Substitutions in a minibinder against an archaeal dCTP deaminase

A protein surface made of strands and loops poses a mixed chemical problem. Its nonpolar side chains offer places to pack, but among them lie charged groups and backbone amides that give up water only at a cost. The site considered here, on the dUMP-forming dCTP deaminase of an uncultured archaeon, was of this kind, and its partner was a helical minibinder of 69 residues. All structures and effects on binding came from computed models of the complex and assessment of their interfaces, not from measurement.

Target sequence: MSDAEILEAMEKGELRIEPFERKNLGPDSIDIRMGRELLLAKNVGKTLDPLKKGEASCFEKVTLKEGEPFMLGHHQFVLANTVERLGLGPSIAAQIEGRSSIGRFGIVIHMTAGIIHAGFGSKAPSTLTLEVYSVNPNPVLLHPGMKIAQLSFFRLGRKAREGYDSRKGSKYVGQRAPEPPKAYLD

Starting binder sequence: DRDRDRDRDRERRRRGIALYKRYFREVRRHRGDPARENELSNEFNREARRIFPGPITESFYEEADRALQ

Backbone model:
Amino acid sequence: MSDAEILEAMEKGELRIEPFERKNLGPDSIDIRMGRELLLAKNVGKTLDPLKKGEASCFEKVTLKEGEPFMLGHHQFVLANTVERLGLGPSIAAQIEGRSSIGRFGIVIHMTAGIIHAGFGSKAPSTLTLEVYSVNPNPVLLHPGMKIAQLSFFRLGRKAREGYDSRKGSKYVGQRAPEPPKAYLD
Amino acid sequence: DRDRDRDRDRERRRRGIALYKRYFREVRRHRGDPARENELSNEFNREARRIFPGPITESFYEEADRALQ
Repeated sequence: MSDAEILEAMEKGELRIEPFERKNLGPDSIDIRMGRELLLAKNVGKTLDPLKKGEASCFEKVTLKEGEPFMLGHHQFVLANTVERLGLGPSIAAQIEGRSSIGRFGIVIHMTAGIIHAGFGSKAPSTLTLEVYSVNPNPVLLHPGMKIAQLSFFRLGRKAREGYDSRKGSKYVGQRAPEPPKAYLD
Repeated sequence: DRDRDRDRDRERRRRGIALYKRYFREVRRHRGDPARENELSNEFNREARRIFPGPITESFYEEADRALQ
């Protein structure tokens, strides 16, 4: 979807970005900013089983103060939220991608889950969880509010029968901060 | 008073810089051990926030980098 199509979808209520700033709108994308809530992955000295409840204890919560950058170290893995909350109608899906200027610092912002399903945040606009990892041999400062990712959007040929927020089994409905993995609910 | 506050801030900065130098020393010592490098990063982030009651700003990192040289 082009910038014009994104603006039309927002005007019709089919797509919500909160907050929205026109300067973050590219020709076919919206820039997304890093929030202040992080989950730092811990070494807990055991093999993790994604199917077991309680594996979420392998994270340490950090909330950044206003104007406080986070020092992301070599091989550090964290979950972070976004400034923006996203609401997709049943006819729109999205894809999250890194930004080249951030990727050139050796920083990944999503490990695998690049698709944001139709209806995500439709009940209540929700933040995204970024899966941040650094391969830079130097520590890198990540600033709350920095542009760290971008979204592109797709119209479906027909509405999804059940949007993400309405499906039974959806794990991250109403998200505002990064949430630990919930594969055990499968 | 203001003089005691400035003394506490200087002491916090000294402790923060010492922590920063220790981080770089330990990361170099454990290079190639991702589990240990991740733990060192978490330790720095946790301990730095115990030292500083306010935000750890970019100016701290600039000062600490100069002191690292």

In the starting model, the binder's second helix ran across the site, from target His74 and His75 at one end to Val62 and Glu68 at the other. The following loop lay against target Lys65 and Glu68, while aromatic residues from all three helices gathered around target Met71. Each trial altered the running best, initially this design, and was compared with it.

1. Changing binder Glu37 to His reduced predicted binding. The glutamate, in the second helix, had rested against target His74 and formed a hydrogen bond with it. The variant could not be placed reliably, so its contacts were unknown, but an imidazole was plausibly a poor replacement for a flexible carboxylate as the partner of that histidine. Glu37 was retained.

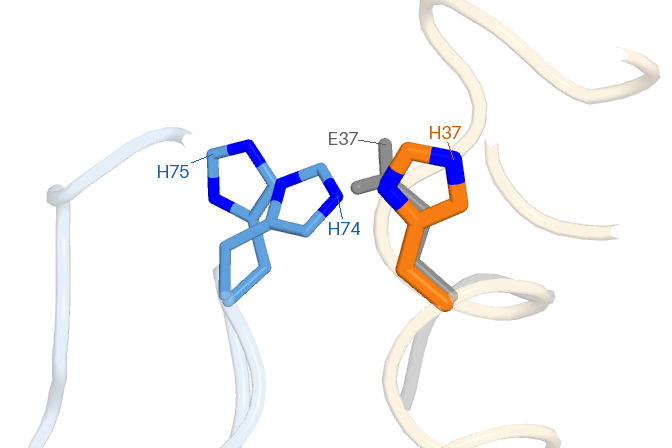
Binder Glu37 to His, with the old side chain in gray, the new one in orange, and target His74 and His75 in blue. Here and below, any dashes link polar atoms that lie close in one sampled model; a bond that most other predictions lack is treated as absent in the text.

2. With binder Phe52 changed to Tyr, predicted binding was essentially unchanged. This residue, in the loop after the second helix, had only grazed target Lys65, and as tyrosine it formed a hydrogen bond to that lysine through its backbone. The added hydroxyl itself found no partner on the target, and the substitution was not adopted.

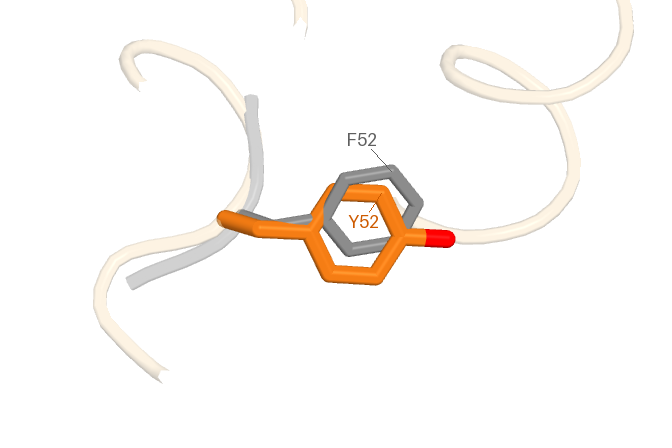
Binder Phe52 to Tyr, with no target residue near enough to be drawn.

3. Binder Asn42 to Glu and Tyr61 to Arg together sent computed binding sharply down. Asn42, in the second helix, had touched target Leu40 and made hydrogen bonds to Gln76 and the Ala41 backbone. Tyr61, in the third, had covered target Pro69, Met71 and Leu141. No dependable model of the new complex emerged. Either new charge might have been costly beside nonpolar groups, but their effects could not be separated, and both were discarded.

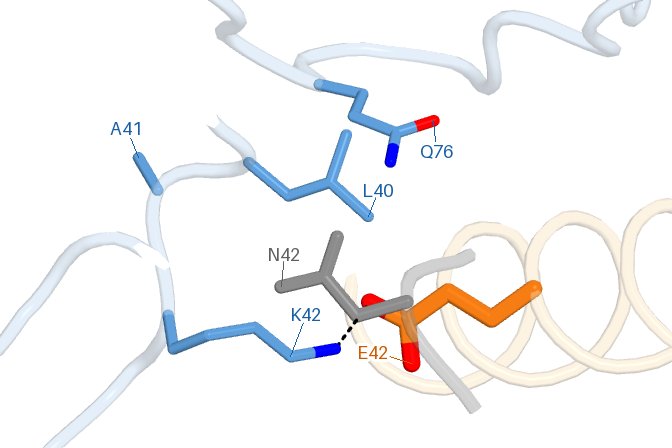
Binder Asn42 to Glu, beside target Leu40, Ala41, Lys42 and Gln76.

4. The variant taking binder Pro55 to Arg underperformed in silico. The loop proline had nestled against target Lys65 and Glu68. Although arginine could in principle pair with that glutamate, the variant's placement was too uncertain to show any contacts. Proline restricts the backbone and may have held the loop in a suitable shape. It stayed in the design.

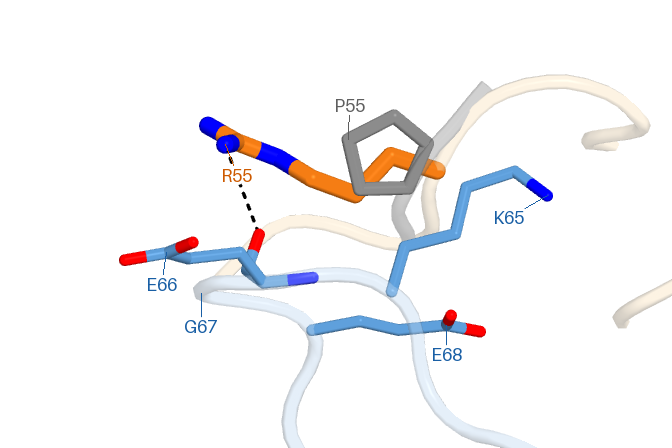
Binder Pro55 to Arg, with target Lys65, Glu66, Gly67 and Glu68.

5. Binder Thr57 to Ser gave a predicted loss and was set aside. The threonine, just ahead of the third helix, had made only glancing contact with target Gly67 and Pro69, and the serine variant had no reliable bound arrangement. Those contacts did not explain why removing one methyl group mattered.

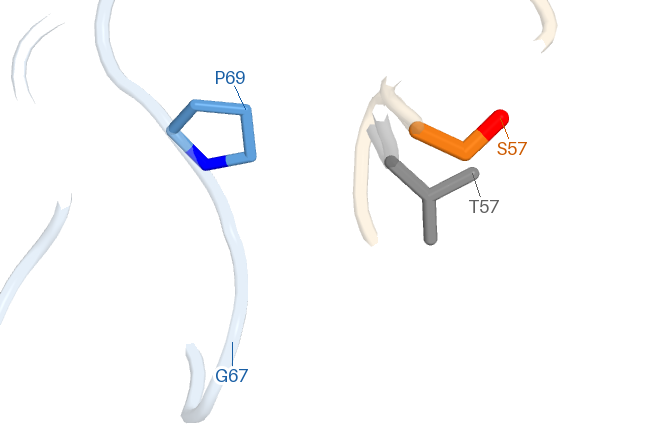
Binder Thr57 to Ser, near target Gly67 and Pro69.

6. When binder Ser41 to Gly was combined with Gly54 to Glu, computed binding went down. Ser41 had lain against target Gln76, and the backbone of Gly54 had hydrogen-bonded to target Lys65; the new contacts could not be established. Glycine tends to destabilize a helix, whereas in a loop it permits turns that other residues resist. Either substitution could therefore have disturbed the binder's shape, and neither was kept.

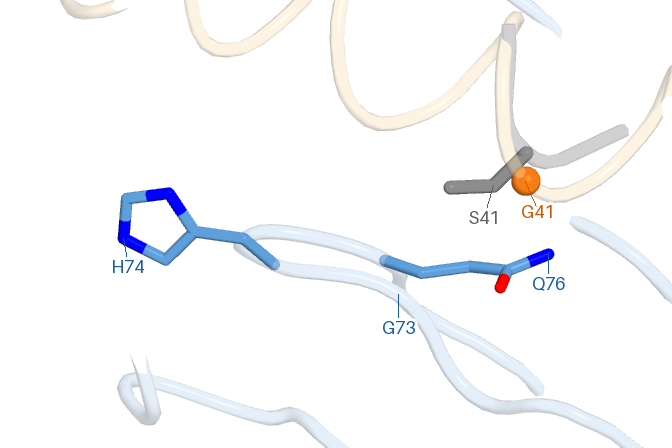
Binder Ser41 to Gly, with target Gly73, His74 and Gln76.

7. After the substitution of Arg49 to Met, the binder was predicted to bind more weakly. Arg49, late in the second helix, had done two jobs, packing against target Val62 and forming a salt bridge with Glu68. The model left the variant's position in doubt, but methionine could at most have supplied the packing. Loss of the charge pair was a likely cause, and arginine remained.

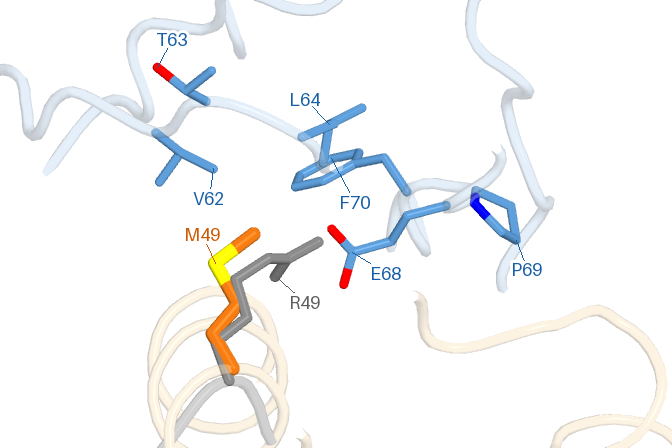
Binder Arg49 to Met, among target Val62, Leu64, Glu68 and Phe70.

8. Binder Asn42 to Phe improved predicted binding. The ring kept the contact with target Leu40 and extended it to Lys42 and Glu60. The asparagine's hydrogen bonds to target Gln76 and the Ala41 backbone disappeared, as did a bond from binder Asn38 to that same backbone. Broader packing over the leucine and the hydrocarbon portions of its charged neighbors apparently outweighed these bonds, which water can also satisfy. This variant became the running best.

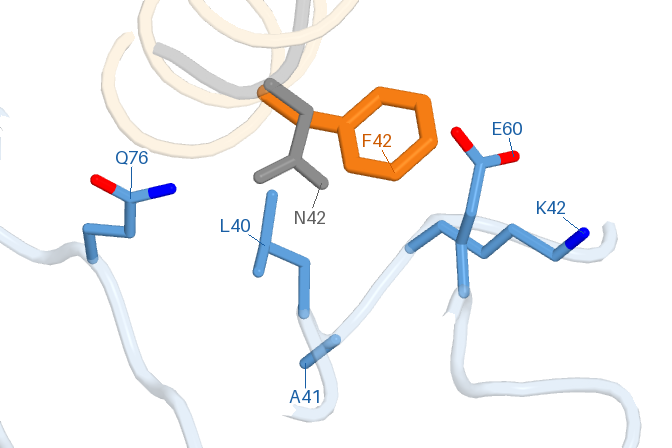
Binder Asn42 to Phe, with target Leu40, Ala41, Lys42, Glu60 and Gln76.

9. Binder Arg46 to Thr brought a predicted gain. The arginine, one helical turn from Phe42, had formed a salt bridge with target Glu60, whereas threonine scarcely reached Glu60 or Leu40. New contacts appeared elsewhere: binder Tyr20 settled against target Met71, and binder Arg31 hydrogen-bonded to target His74 and the Pro137 backbone. The shorter side chain may have let the binder seat itself better overall. Thr46 was carried forward with Phe42.

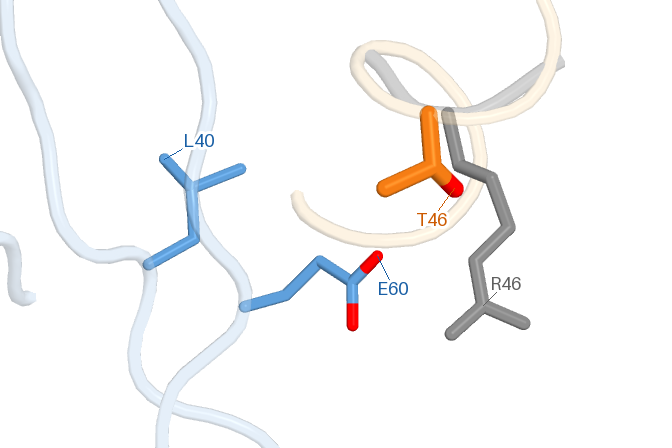
Binder Arg46 to Thr, near target Leu40 and Glu60.

10. Pairing binder Tyr20 to Phe with Phe42 to Trp greatly reduced predicted binding. Without its hydroxyl, residue 20 in the first helix kept only marginal contact with target Met71. Trp42 met the same target residues as phenylalanine had, Leu40, Lys42 and Glu60, so its extra bulk recruited no new partner. Poorer coverage of the methionine or an awkward fit of the indole could have been responsible, and the pair was rejected without either being tested alone.

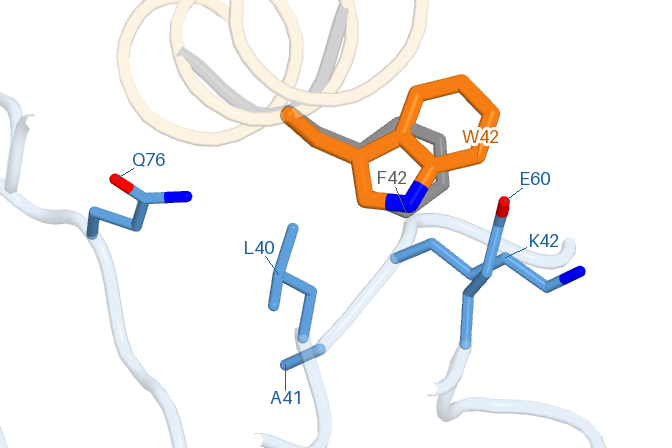
Binder Phe42 to Trp, beside target Leu40, Lys42, Glu60 and Gln76.

11. Binder Arg49 to Tyr produced a large predicted loss. The ring lay against target Val62, Leu64 and Glu68, and binder Asn45 gained contact with target Leu40, but the salt bridge to Glu68 was gone. Since methionine had also fared worse here, the position appeared to need a positive charge more than additional packing. Arg49 was again retained.

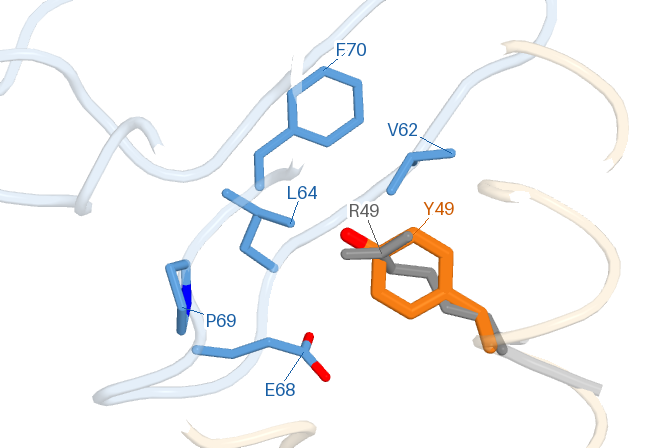
Binder Arg49 to Tyr, with target Val62, Leu64, Glu68, Pro69 and Phe70.

12. Returning binder Phe42 to Asn made computed binding go down. The hydrogen bonds given up in trial 8 reappeared, and binder Arg49 gained one to the backbone of target Pro69. However, packing against target Lys42 and Glu60 vanished, along with a bond from binder Asn45 to target Gln76. The reversal supported the inference that aromatic coverage was worth more here than the polar network, and Phe42 stayed.

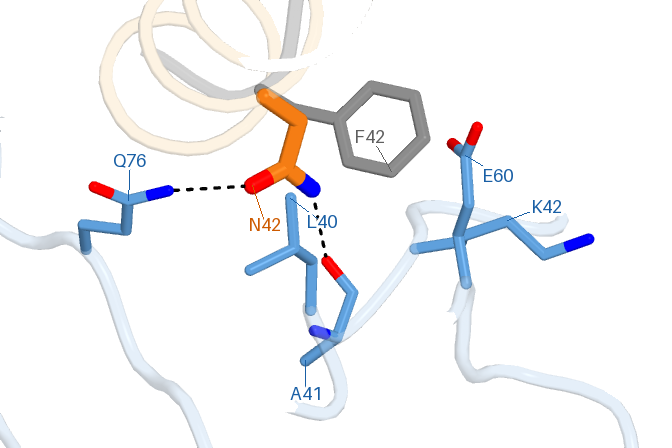
Binder Phe42 to Asn, with target Leu40, Ala41, Lys42, Glu60 and Gln76.

13. A binder carrying both Tyr23 to Met and Ile56 to Val underperformed in silico by a wide margin. Tyr23, in the first helix, had pressed against target Met71, while the loop backbone at Ile56 had hydrogen-bonded to target Glu68. The prediction offered no trustworthy arrangement for the variant. Removing a ring beside Met71 was a possible cause, although this trial alone could not apportion the loss. Neither substitution was carried forward.

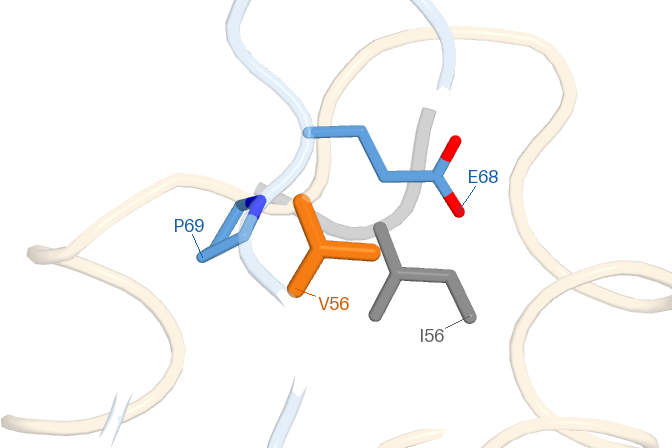
Binder Ile56 to Val, near target Glu68 and Pro69.

14. Binder Ile56 to Val, made alone, reduced predicted binding. The backbone bond to target Glu68 survived and binder Gly54 gained one to target Lys65, but binder Tyr20 lost its packing against target Met71. The extra carbon of isoleucine may thus have helped to position other parts of the binder, and Ile56 was kept. This loss was milder than that of trial 13, suggesting that Met23 had added to the damage there.

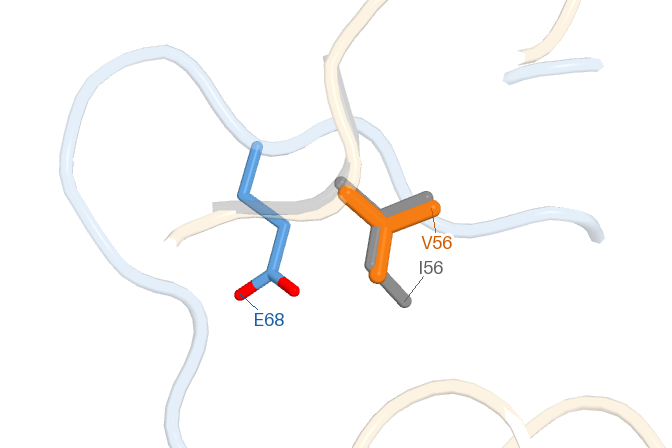
Binder Ile56 to Val, beside target Glu68.

15. With Tyr23 to Trp and Glu58 to Val, the binder was predicted to bind more tightly. The indole spanned target Met71 and Pro139, where tyrosine had covered only the methionine. Val58, in the third helix, lightly brushed target Leu141 as well as Pro69 and His143, which the glutamate had also skimmed. Binder Asn38 regained its bond to the target Ala41 backbone, while binder Phe24 and Tyr61 lost their packing against target Pro139 and Pro69, respectively. The wider ring and the removal of a charge near nonpolar groups were both plausible contributors, but neither was isolated. Both substitutions were kept.

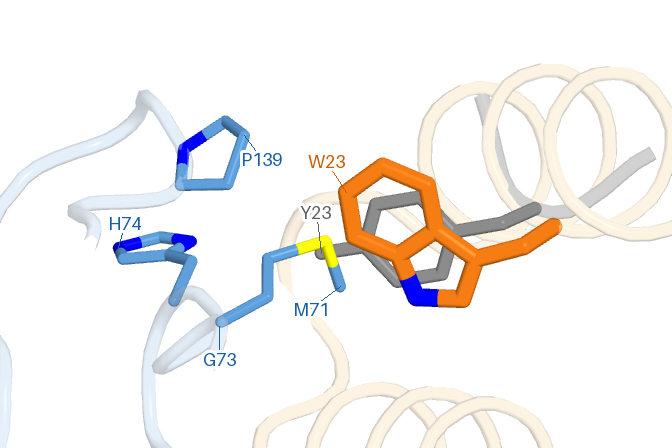
Binder Tyr23 to Trp, with target Met71, Gly73, His74 and Pro139.

The best design overall combined Tyr23 to Trp, Asn42 to Phe, Arg46 to Thr and Glu58 to Val. It far outperformed the starting binder in silico, and its interface was predicted with confidence.

Final binder sequence: DRDRDRDRDRERRRRGIALYKRWFREVRRHRGDPARENELSFEFNTEARRIFPGPITVSFYEEADRALQ

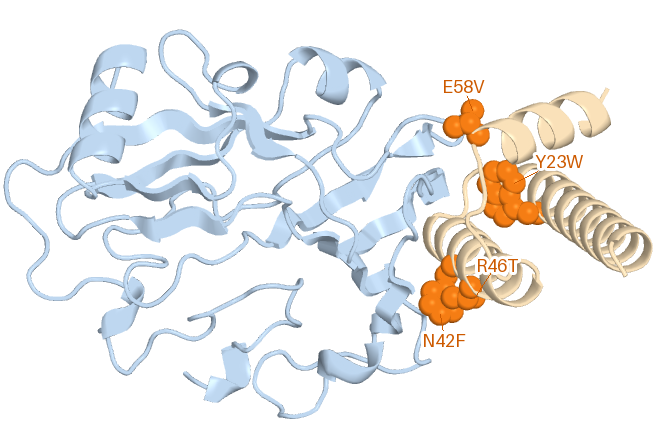
The whole final complex, with the target in pale blue, the binder in pale orange, and the side chains that differ from the start as orange spheres.

Against this target, the predictions favored aromatic coverage of two patches. Binder Tyr20, Trp23, Phe44 and Tyr61 surrounded target Met71 and reached Pro139 and Leu141, with Val58 at the margin, while binder Phe42 covered target Leu40 and its neighbors. Polar anchors flanked this packing: a carboxylate at binder position 37 for target His74, and arginine at position 49 for target Glu68. Binder Arg31, Asn38 and Asn45 supplied hydrogen bonds to the target backbone, although they were never varied. At position 46, a small threonine was preferred to a salt-bridging arginine.

The predictions disfavored uncharged replacements for binder Arg49, histidine at 37, asparagine at 42, and the changes tried at loop residues Pro55, Ile56 and Thr57. Evidence from paired substitutions also argued, less specifically, against charges at 42 and 61, Trp42 with Phe20, Gly41 with Glu54, and methionine at 23. The favored binder joined well-fitted rings to a few well-placed polar groups, even where that meant surrendering a hydrogen bond or a salt bridge.